Interface mutations in a minibinder against the nitrite reductase small subunit

Target, the small subunit of a bacterial nitrite reductase (NADH): MTTTELHHRHTSALPAWTTVCTVARLPVERGVAALVAGRQVAIFRLHDDRVFAVGHRDPFTGVNVIARGIVGSARIGDELVPTVASPLHKQVFDLRTGECLSEPGVELGRWDVRVREEWVQVRPAVAIPRAEVA

Starting minibinder, 63 residues: PSLEEELRRIKERIEEDLRESPDRTNYIVFVHKGEIYEVRIEATRIERGGNVEVNVKLKVKKL

The two are predicted to dock like this:
């Protein structure tokens, strides 16, 4: 996903993409942890080959375990969204946004993620004033 | 920071995490200065009478 290119006010500088692994090294519906620039990232590949990246740290305990979380889905409004549940306290997070479904304001950090020629690449997600989420 | 320093930091963090919970990540992909490493985490956690002892060893392989 590329940022809308002509609106410099919103996306003047994006973090660089970091190559992490091949998509083949991502087990379907299980997470892989990666350390990128000192930050731990949990990367998930779903059964339909969508890939998501969120912070590896459980914000309720401070323990890095989210990649071992249980992938699932939850209905939010009219939408069925992909989720991950922490293995420690079973709190559930939206994989698209990193937000905890039961505790407003609590979140896993979100990372942009893409696949280029079988390689998984990530970068820290940039806060965009509008809903231009990858 | 050097590779050795970053590996030491991650090992210490894993030790801290393991003291809090027996759940742990056993494998991490580590990217350092554009190089990709596979880090396998070998750890033991022993609970005795309210004390928790942890031992962590990292097996690092450049990919």

The site centred on the target strand from Val32 to Leu35, flanked by Thr18, Thr19, Val20, Gln40 and the helical residue Arg25. Target loops carrying Gly62 to Val65, Arg68, Pro87 and Leu88 extended this surface. In the starting design, the binder's first strand paired with the target strand through backbone hydrogen bonds. Its helix and the following loop ran along the target loops, while its second strand reached target Thr19, Val20 and Arg25.

All structures and binding outcomes described here were computed, not measured in the laboratory. Each round applied one or two mutations to the running best, initially the starting design.

Round 1. Ile28Gly was predicted to be strongly affinity-reducing. Ile28, in the binder's first strand, had rested against target Ala33, Ala34, Leu35 and Gln40, whereas the glycine variant could not be placed reliably on the target. Glycine offers no side chain to cover this largely nonpolar patch and also makes a strand more flexible, and either effect may have contributed.

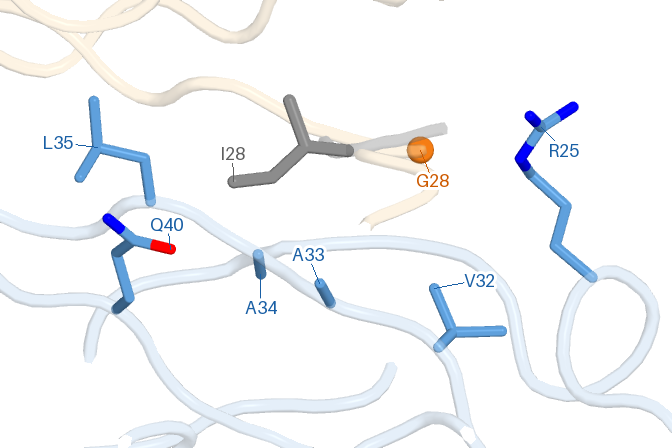
Ile28Gly beside target Ala33, Ala34, Leu35 and Gln40, with the old side chain in gray, the new residue in orange and target residues in blue. Dashes in these pictures mark polar contacts in a single prediction; some don't hold up in repeat predictions, and the text doesn't count them.

Round 2. Predicted binding strength for the Tyr27Ile variant was lower than for the running best. Tyr27, in the binder's first strand, had hydrogen-bonded to target Arg25 and lain against target Val32. With isoleucine, the bound arrangement was uncertain. A shorter, branched side chain without a hydroxyl probably could not serve both partners, suggesting that nonpolar character alone was insufficient here.

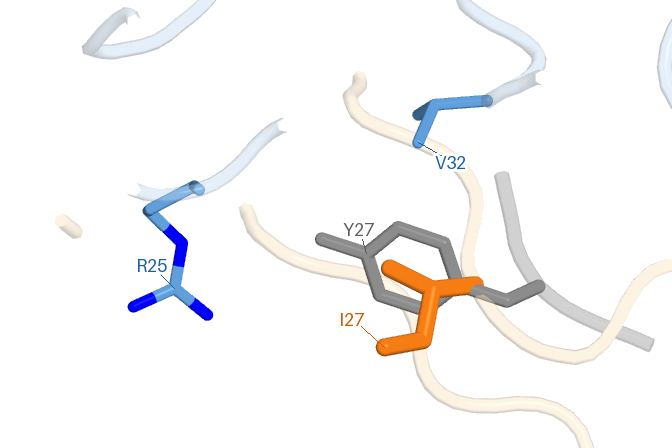
Tyr27Ile with target Arg25 and Val32.

Round 3. Introduced into the running best, Thr25Pro and Tyr27Glu produced about no net change in predicted binding. In the binder loop, Thr25 had hydrogen-bonded to target His56 and the backbone of Asn64, while proline made only glancing contacts. Binder Glu27 gave up the tyrosine's interactions and merely grazed target Ala33, forming no salt bridge with Arg25 despite its charge. The mutations could have been individually harmless or could have offset each other, and the pair was not retained.

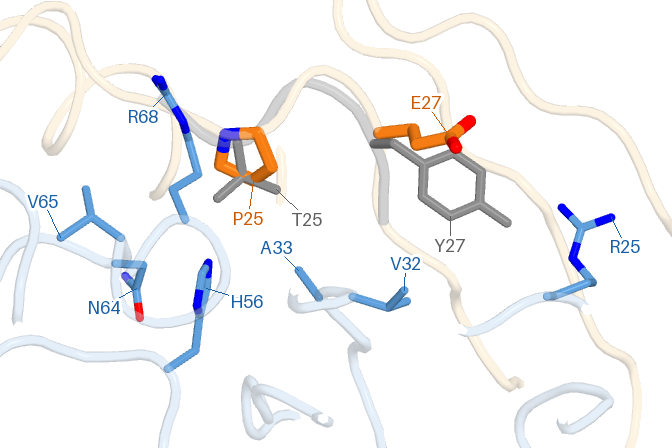
Thr25Pro and Tyr27Glu with target Arg25, Val32, Ala33, His56, Asn64 and Arg68.

Round 4. Following Ile10Asn and Tyr27Asp, the complex was predicted to be less stable. Ile10, in the binder helix, had sat against target Leu35 and Gln40, which asparagine scarcely reached. Binder Asp27 only brushed target Ala33, and a new contact between binder Asn26 and target Arg68 did not compensate. Both mutations replaced a packing side chain with a small polar one, so the loss could not be assigned to either.

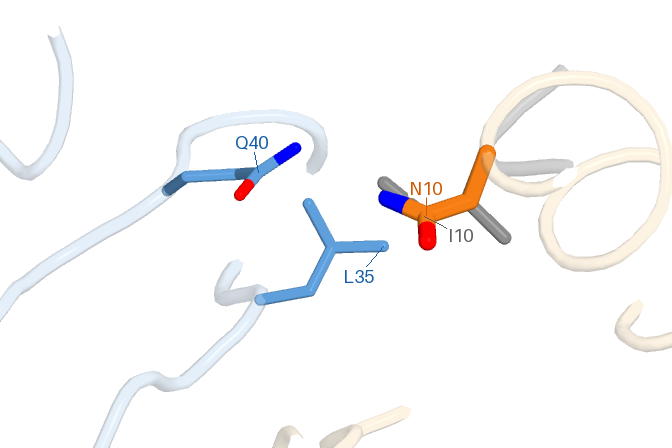
Ile10Asn with target Leu35 and Gln40.

Round 5. The next case was Val29Ile, which greatly improved predicted binding. Like valine, isoleucine in the binder's first strand contacted target Val20 and Ala34 and made backbone hydrogen bonds to Ala33 and Leu35. Nearby, binder Val31 gained a contact with target Val20. The extra carbon probably filled this nonpolar space more snugly while preserving the β-branched shape that suits a strand. Val29Ile was carried forward.

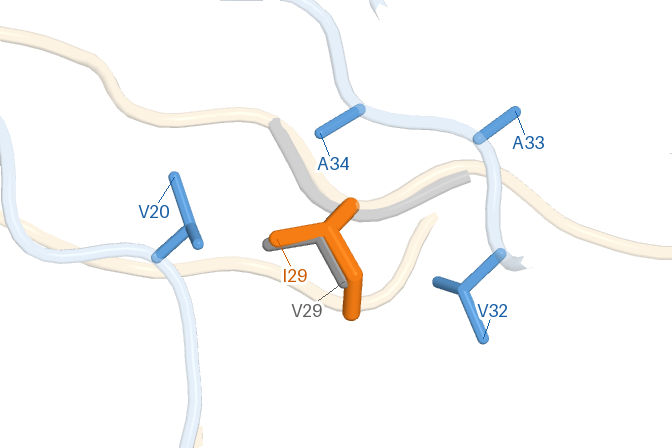
Val29Ile with target Val20, Val32, Ala33 and Ala34.

Round 6. Asp17His with Asp23Leu was computed to be strongly affinity-reducing. In the binder helix, His17 still touched target Val63 but lost the aspartate's hydrogen bonds to the side chain and backbone of target Asn64. In the binder loop, Leu23 could not maintain the salt bridge to target Arg68. Binder Glu20 and Thr25 also lost their contacts with target Val63 and Arg68, respectively. Removing two polar attachments together probably loosened this side of the interface.

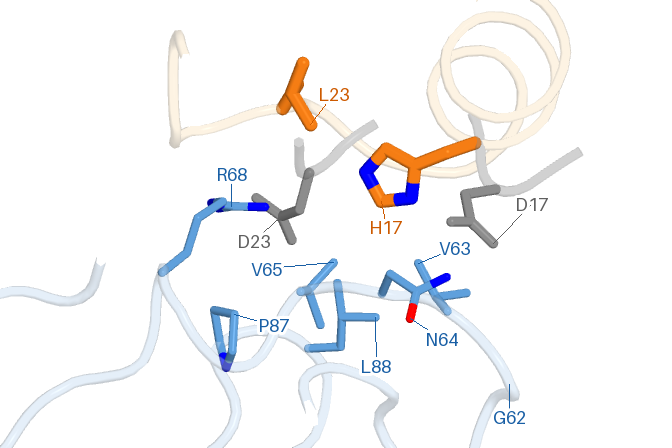
Asp17His and Asp23Leu with target Val63, Asn64, Arg68 and Leu88.

Round 7. Modelled binding strength for the Thr25Pro variant was higher than for the running best. Binder Thr25 had by now been leaning on target Arg68, which proline touched only lightly. Binder Asp23 gained a contact with target Val65, while binder Glu20 lost one with target Val63. These contacts did not clearly explain the gain, although proline may have stiffened the loop in a suitable shape. Thr25Pro was carried forward, and its benefit suggested that it might have masked a cost of Tyr27Glu in round 3.

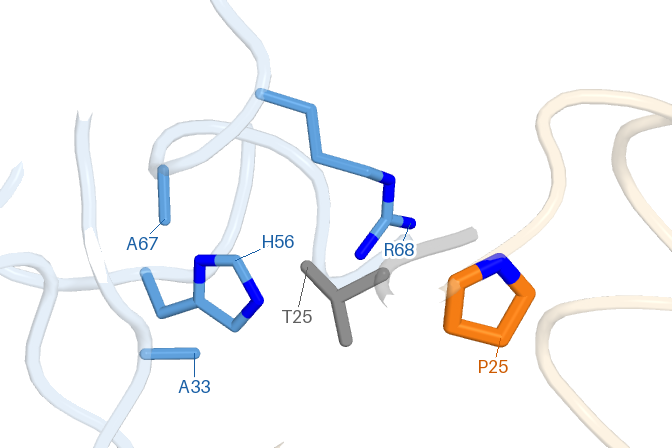
Thr25Pro with target Ala33, His56, Ala67 and Arg68.

Round 8. Placed in the running best, Tyr27Leu and Ile29Val produced a large loss in predicted binding. Binder Tyr27 had covered target Val32, and binder Ile29 had fitted against target Val20 and Ala34, but the double variant had no dependable bound structure. The result agreed with the reversal of round 5 and with the poor showing of an aliphatic residue in round 2, though the share of each mutation was unresolved.

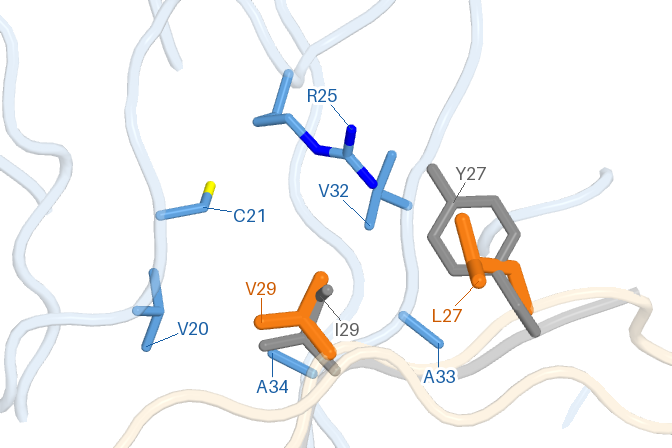
Tyr27Leu and Ile29Val with target Val20, Arg25, Val32 and Ala34.

Round 9. After Ile36Gln, the modelled complex was about equally stable. In the binder's second strand, glutamine kept the isoleucine's contacts with target Thr19 and Val20 and added a hydrogen bond to the Thr19 backbone. Other contacts shifted, including the loss of that between binder Val31 and target Val20. The position appeared to tolerate a polar side chain, perhaps because the new bond balanced reduced nonpolar packing. Ile36 was kept.

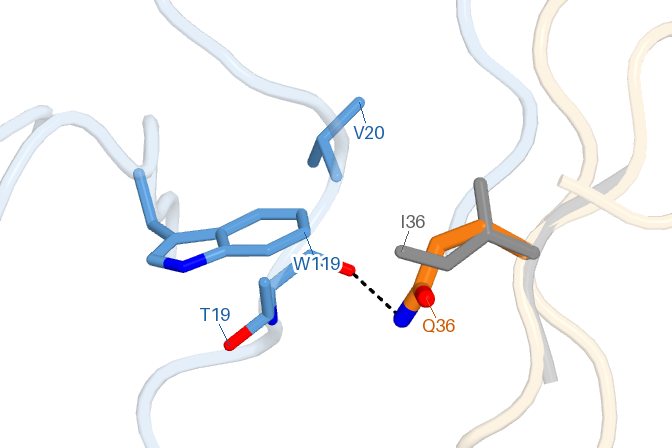
Ile36Gln with target Thr19, Val20 and Trp119.

Round 10. Next came Arg13Pro with Asp23Asn, which greatly worsened predicted binding. Binder Arg13 had hydrogen-bonded to the backbone of target Gly62, whereas proline made no lasting contact and may have distorted the helix. Binder Asn23 lay against target Pro87, giving up the Val65 contact and the Arg68 salt bridge. The helix change, the lost negative charge or both could have been responsible.

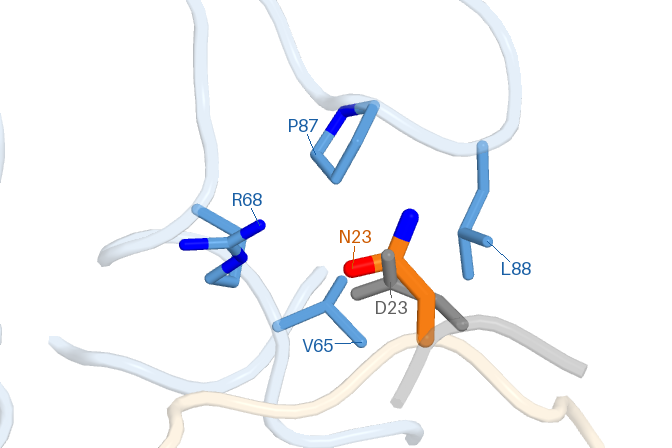
Asp23Asn with target Val65, Arg68, Pro87 and Leu88.

Round 11. The prediction for Ile28Arg with Phe30Leu was strongly affinity-reducing. Both original residues had contacted target Leu35 from the binder's first strand, with Ile28 also covering target Ala33, Ala34 and Gln40. No trustworthy placement emerged for the variant. A long, charged arginine was a plausible mismatch for this patch, but its effect was not separated from that of Phe30Leu.

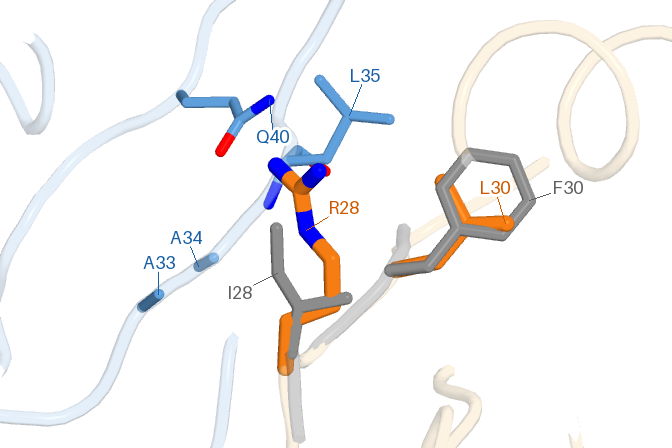
Ile28Arg and Phe30Leu, overlaid on the earlier design's pose, with target Ala33, Ala34, Leu35 and Gln40.

Round 12. Expected binding strength for the variant with Ile29Phe and Ile36Val was far lower than for the running best. Binder Phe29 preserved the backbone pairing and reached target Cys21, Arg25 and Val32, but left Val20. Binder Val36 lost target Thr19, and binder Ile28 lost target Leu35. The ring may have been too bulky for the strand to seat closely, although the smaller residue at position 36 could also have contributed.

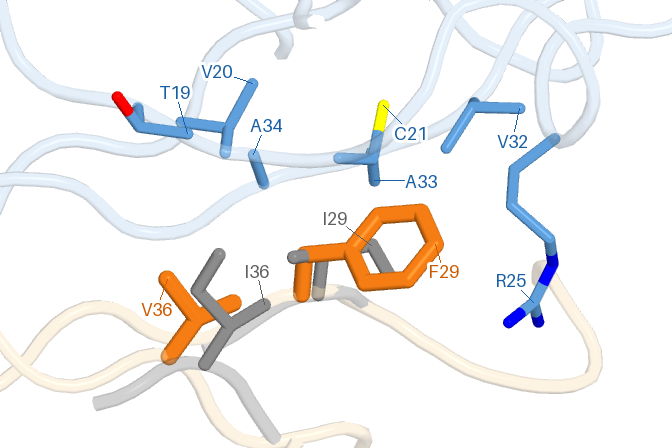
Ile29Phe and Ile36Val with target Thr19, Val20, Cys21, Arg25, Val32 and Ala34.

Round 13. Introduced into the running best, Ile28Val caused a large drop in computed binding. Valine still met target Ala33 and Leu35 but no longer reached Ala34 or Gln40, and the binder loop lost contacts with target Val65 and Leu88. Because valine suits strands well, this result pointed to side-chain reach as a requirement at position 28, where even one missing carbon was costly.

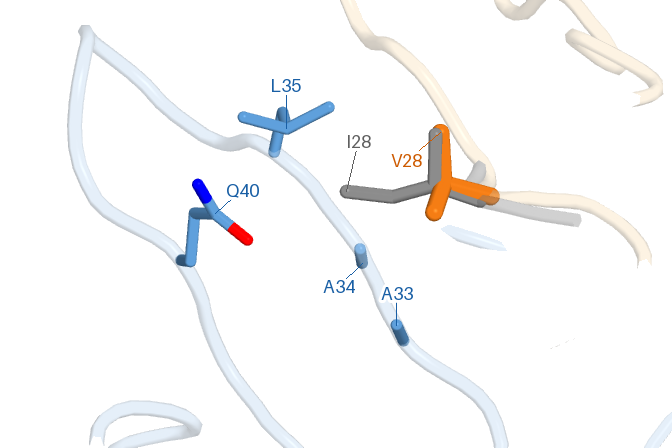
Ile28Val with target Ala33, Ala34, Leu35 and Gln40.

Round 14. Following Pro25Ala and Glu38Trp, the complex was predicted to be much less stable. In the binder's second strand, Trp38 lay against target Arg25 in place of the glutamate's salt bridge. Binder Ala25, like proline, only skimmed the target. Lost charge pairing and a more flexible loop were both plausible causes, and new contacts from binder Ile29 to target Cys21 and Val32 did not offset the loss.

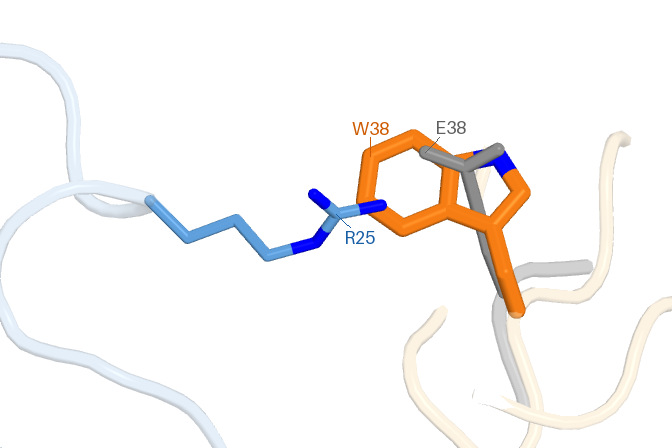
Glu38Trp with target Arg25.

Round 15. This round concerned Asp17Asn, which sharply worsened predicted binding. Binder Asp17 had touched target Val63 and hydrogen-bonded to target Asn64, whereas the variant's position on the target was poorly defined. Asparagine is nearly the same size but is neutral and replaces an acceptor oxygen with a donor group. The carboxylate itself therefore seemed important for engaging this target loop.

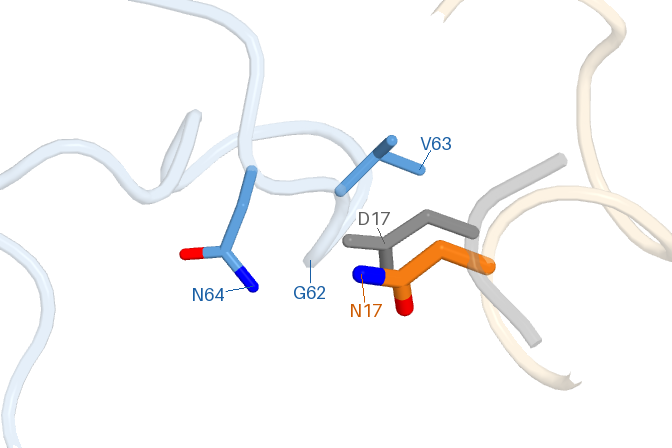
Asp17Asn with target Gly62, Val63 and Asn64.

Round 16. Arg13Tyr with Asp17Leu was predicted to be strongly affinity-reducing. The original binder helix residues had hydrogen-bonded to target Gly62 and Asn64, and no reliable complex was obtained without them. A leucine side chain cannot form hydrogen bonds, so the result fitted the other losses at position 17. The effect of tyrosine alone remained unknown.

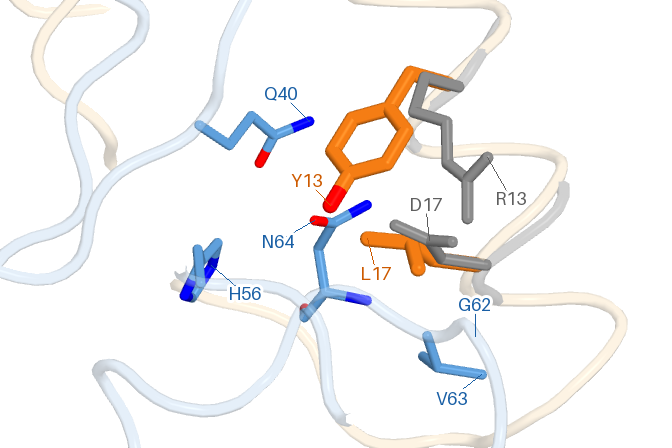
Arg13Tyr and Asp17Leu, overlaid on the earlier design's pose, with target Gly62, Val63 and Asn64.

Round 17. Predicted binding strength for the Arg24Thr variant was roughly level with the running best. Binder Arg24 had made a backbone hydrogen bond to target Arg68, while threonine only grazed that region. Binder Asp23 also traded its contact with target Val65 and its salt bridge to Arg68 for a contact with Pro87. The binder loop apparently had alternative arrangements, which cautioned against blaming rounds 6 and 10 on that salt bridge alone. Arg24 was kept.

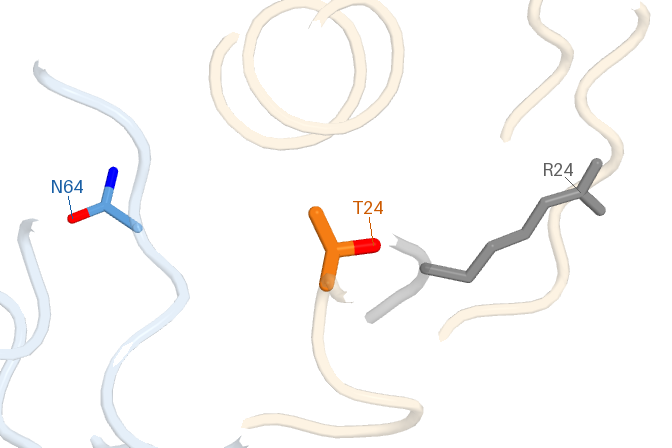
Arg24Thr with target Asn64.

Round 18. Added to the running best, Glu20Lys and Phe30Val produced a gain in predicted binding. In the binder helix, Lys20 settled against target Val63, which glutamate had hardly touched. In the first strand, Val30 maintained the contact with target Leu35, while binder Glu6 and Ile10 gained contacts with target Leu35 and Gln40, respectively. Lysine's longer hydrocarbon stem may have suited Val63, or the smaller valine may have let the helix approach more closely. Both mutations were retained, with neither tested alone.

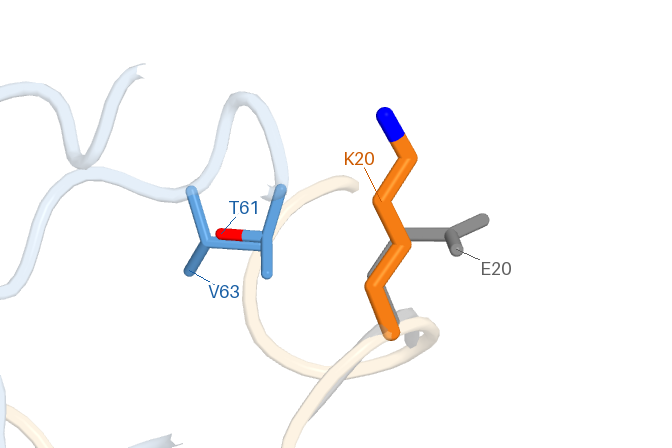
Glu20Lys with target Thr61 and Val63.

The best design overall carried Glu20Lys, Thr25Pro, Val29Ile and Phe30Val. It ranked far above the starting design in predicted binding, and its interface was modelled with confidence.

Final minibinder: PSLEEELRRIKERIEEDLRKSPDRPNYIIVVHKGEIYEVRIEATRIERGGNVEVNVKLKVKKL

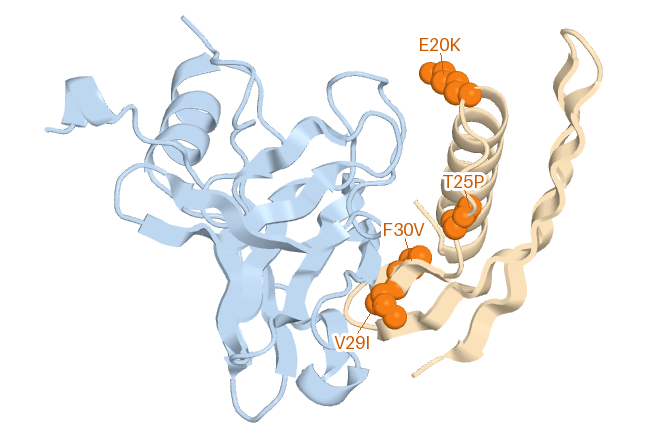
The final complex, with the target in pale blue, the binder in pale orange and side chains that differ from the start as orange spheres.

For this target, the predictions favored a binder strand paired with the backbone of target Ala33 and Leu35 and carrying closely sized nonpolar side chains. Isoleucine was preferred over valine both at binder position 28, across target Ala33 to Leu35 and Gln40, and at position 29, against target Val20 and Ala34. Tyrosine at binder position 27 covered target Val32. Along the target loops, the predictions favored aspartate at binder position 17, hydrogen-bonded to target Asn64, and proline at binder position 25. Binder Lys20 and Val30 were favored as a pair.

The case for keeping binder Ile10, Arg13, Asp23 and Glu38 rested only on paired mutations, while positions 24 and 36 tolerated threonine and glutamine, respectively. The predictions argued most directly against shrinking position 28, neutralizing position 17 or replacing Tyr27 with an aliphatic residue. With less certainty, they also argued against a charge at position 28, an aromatic ring at position 29 and proline within the binder helix.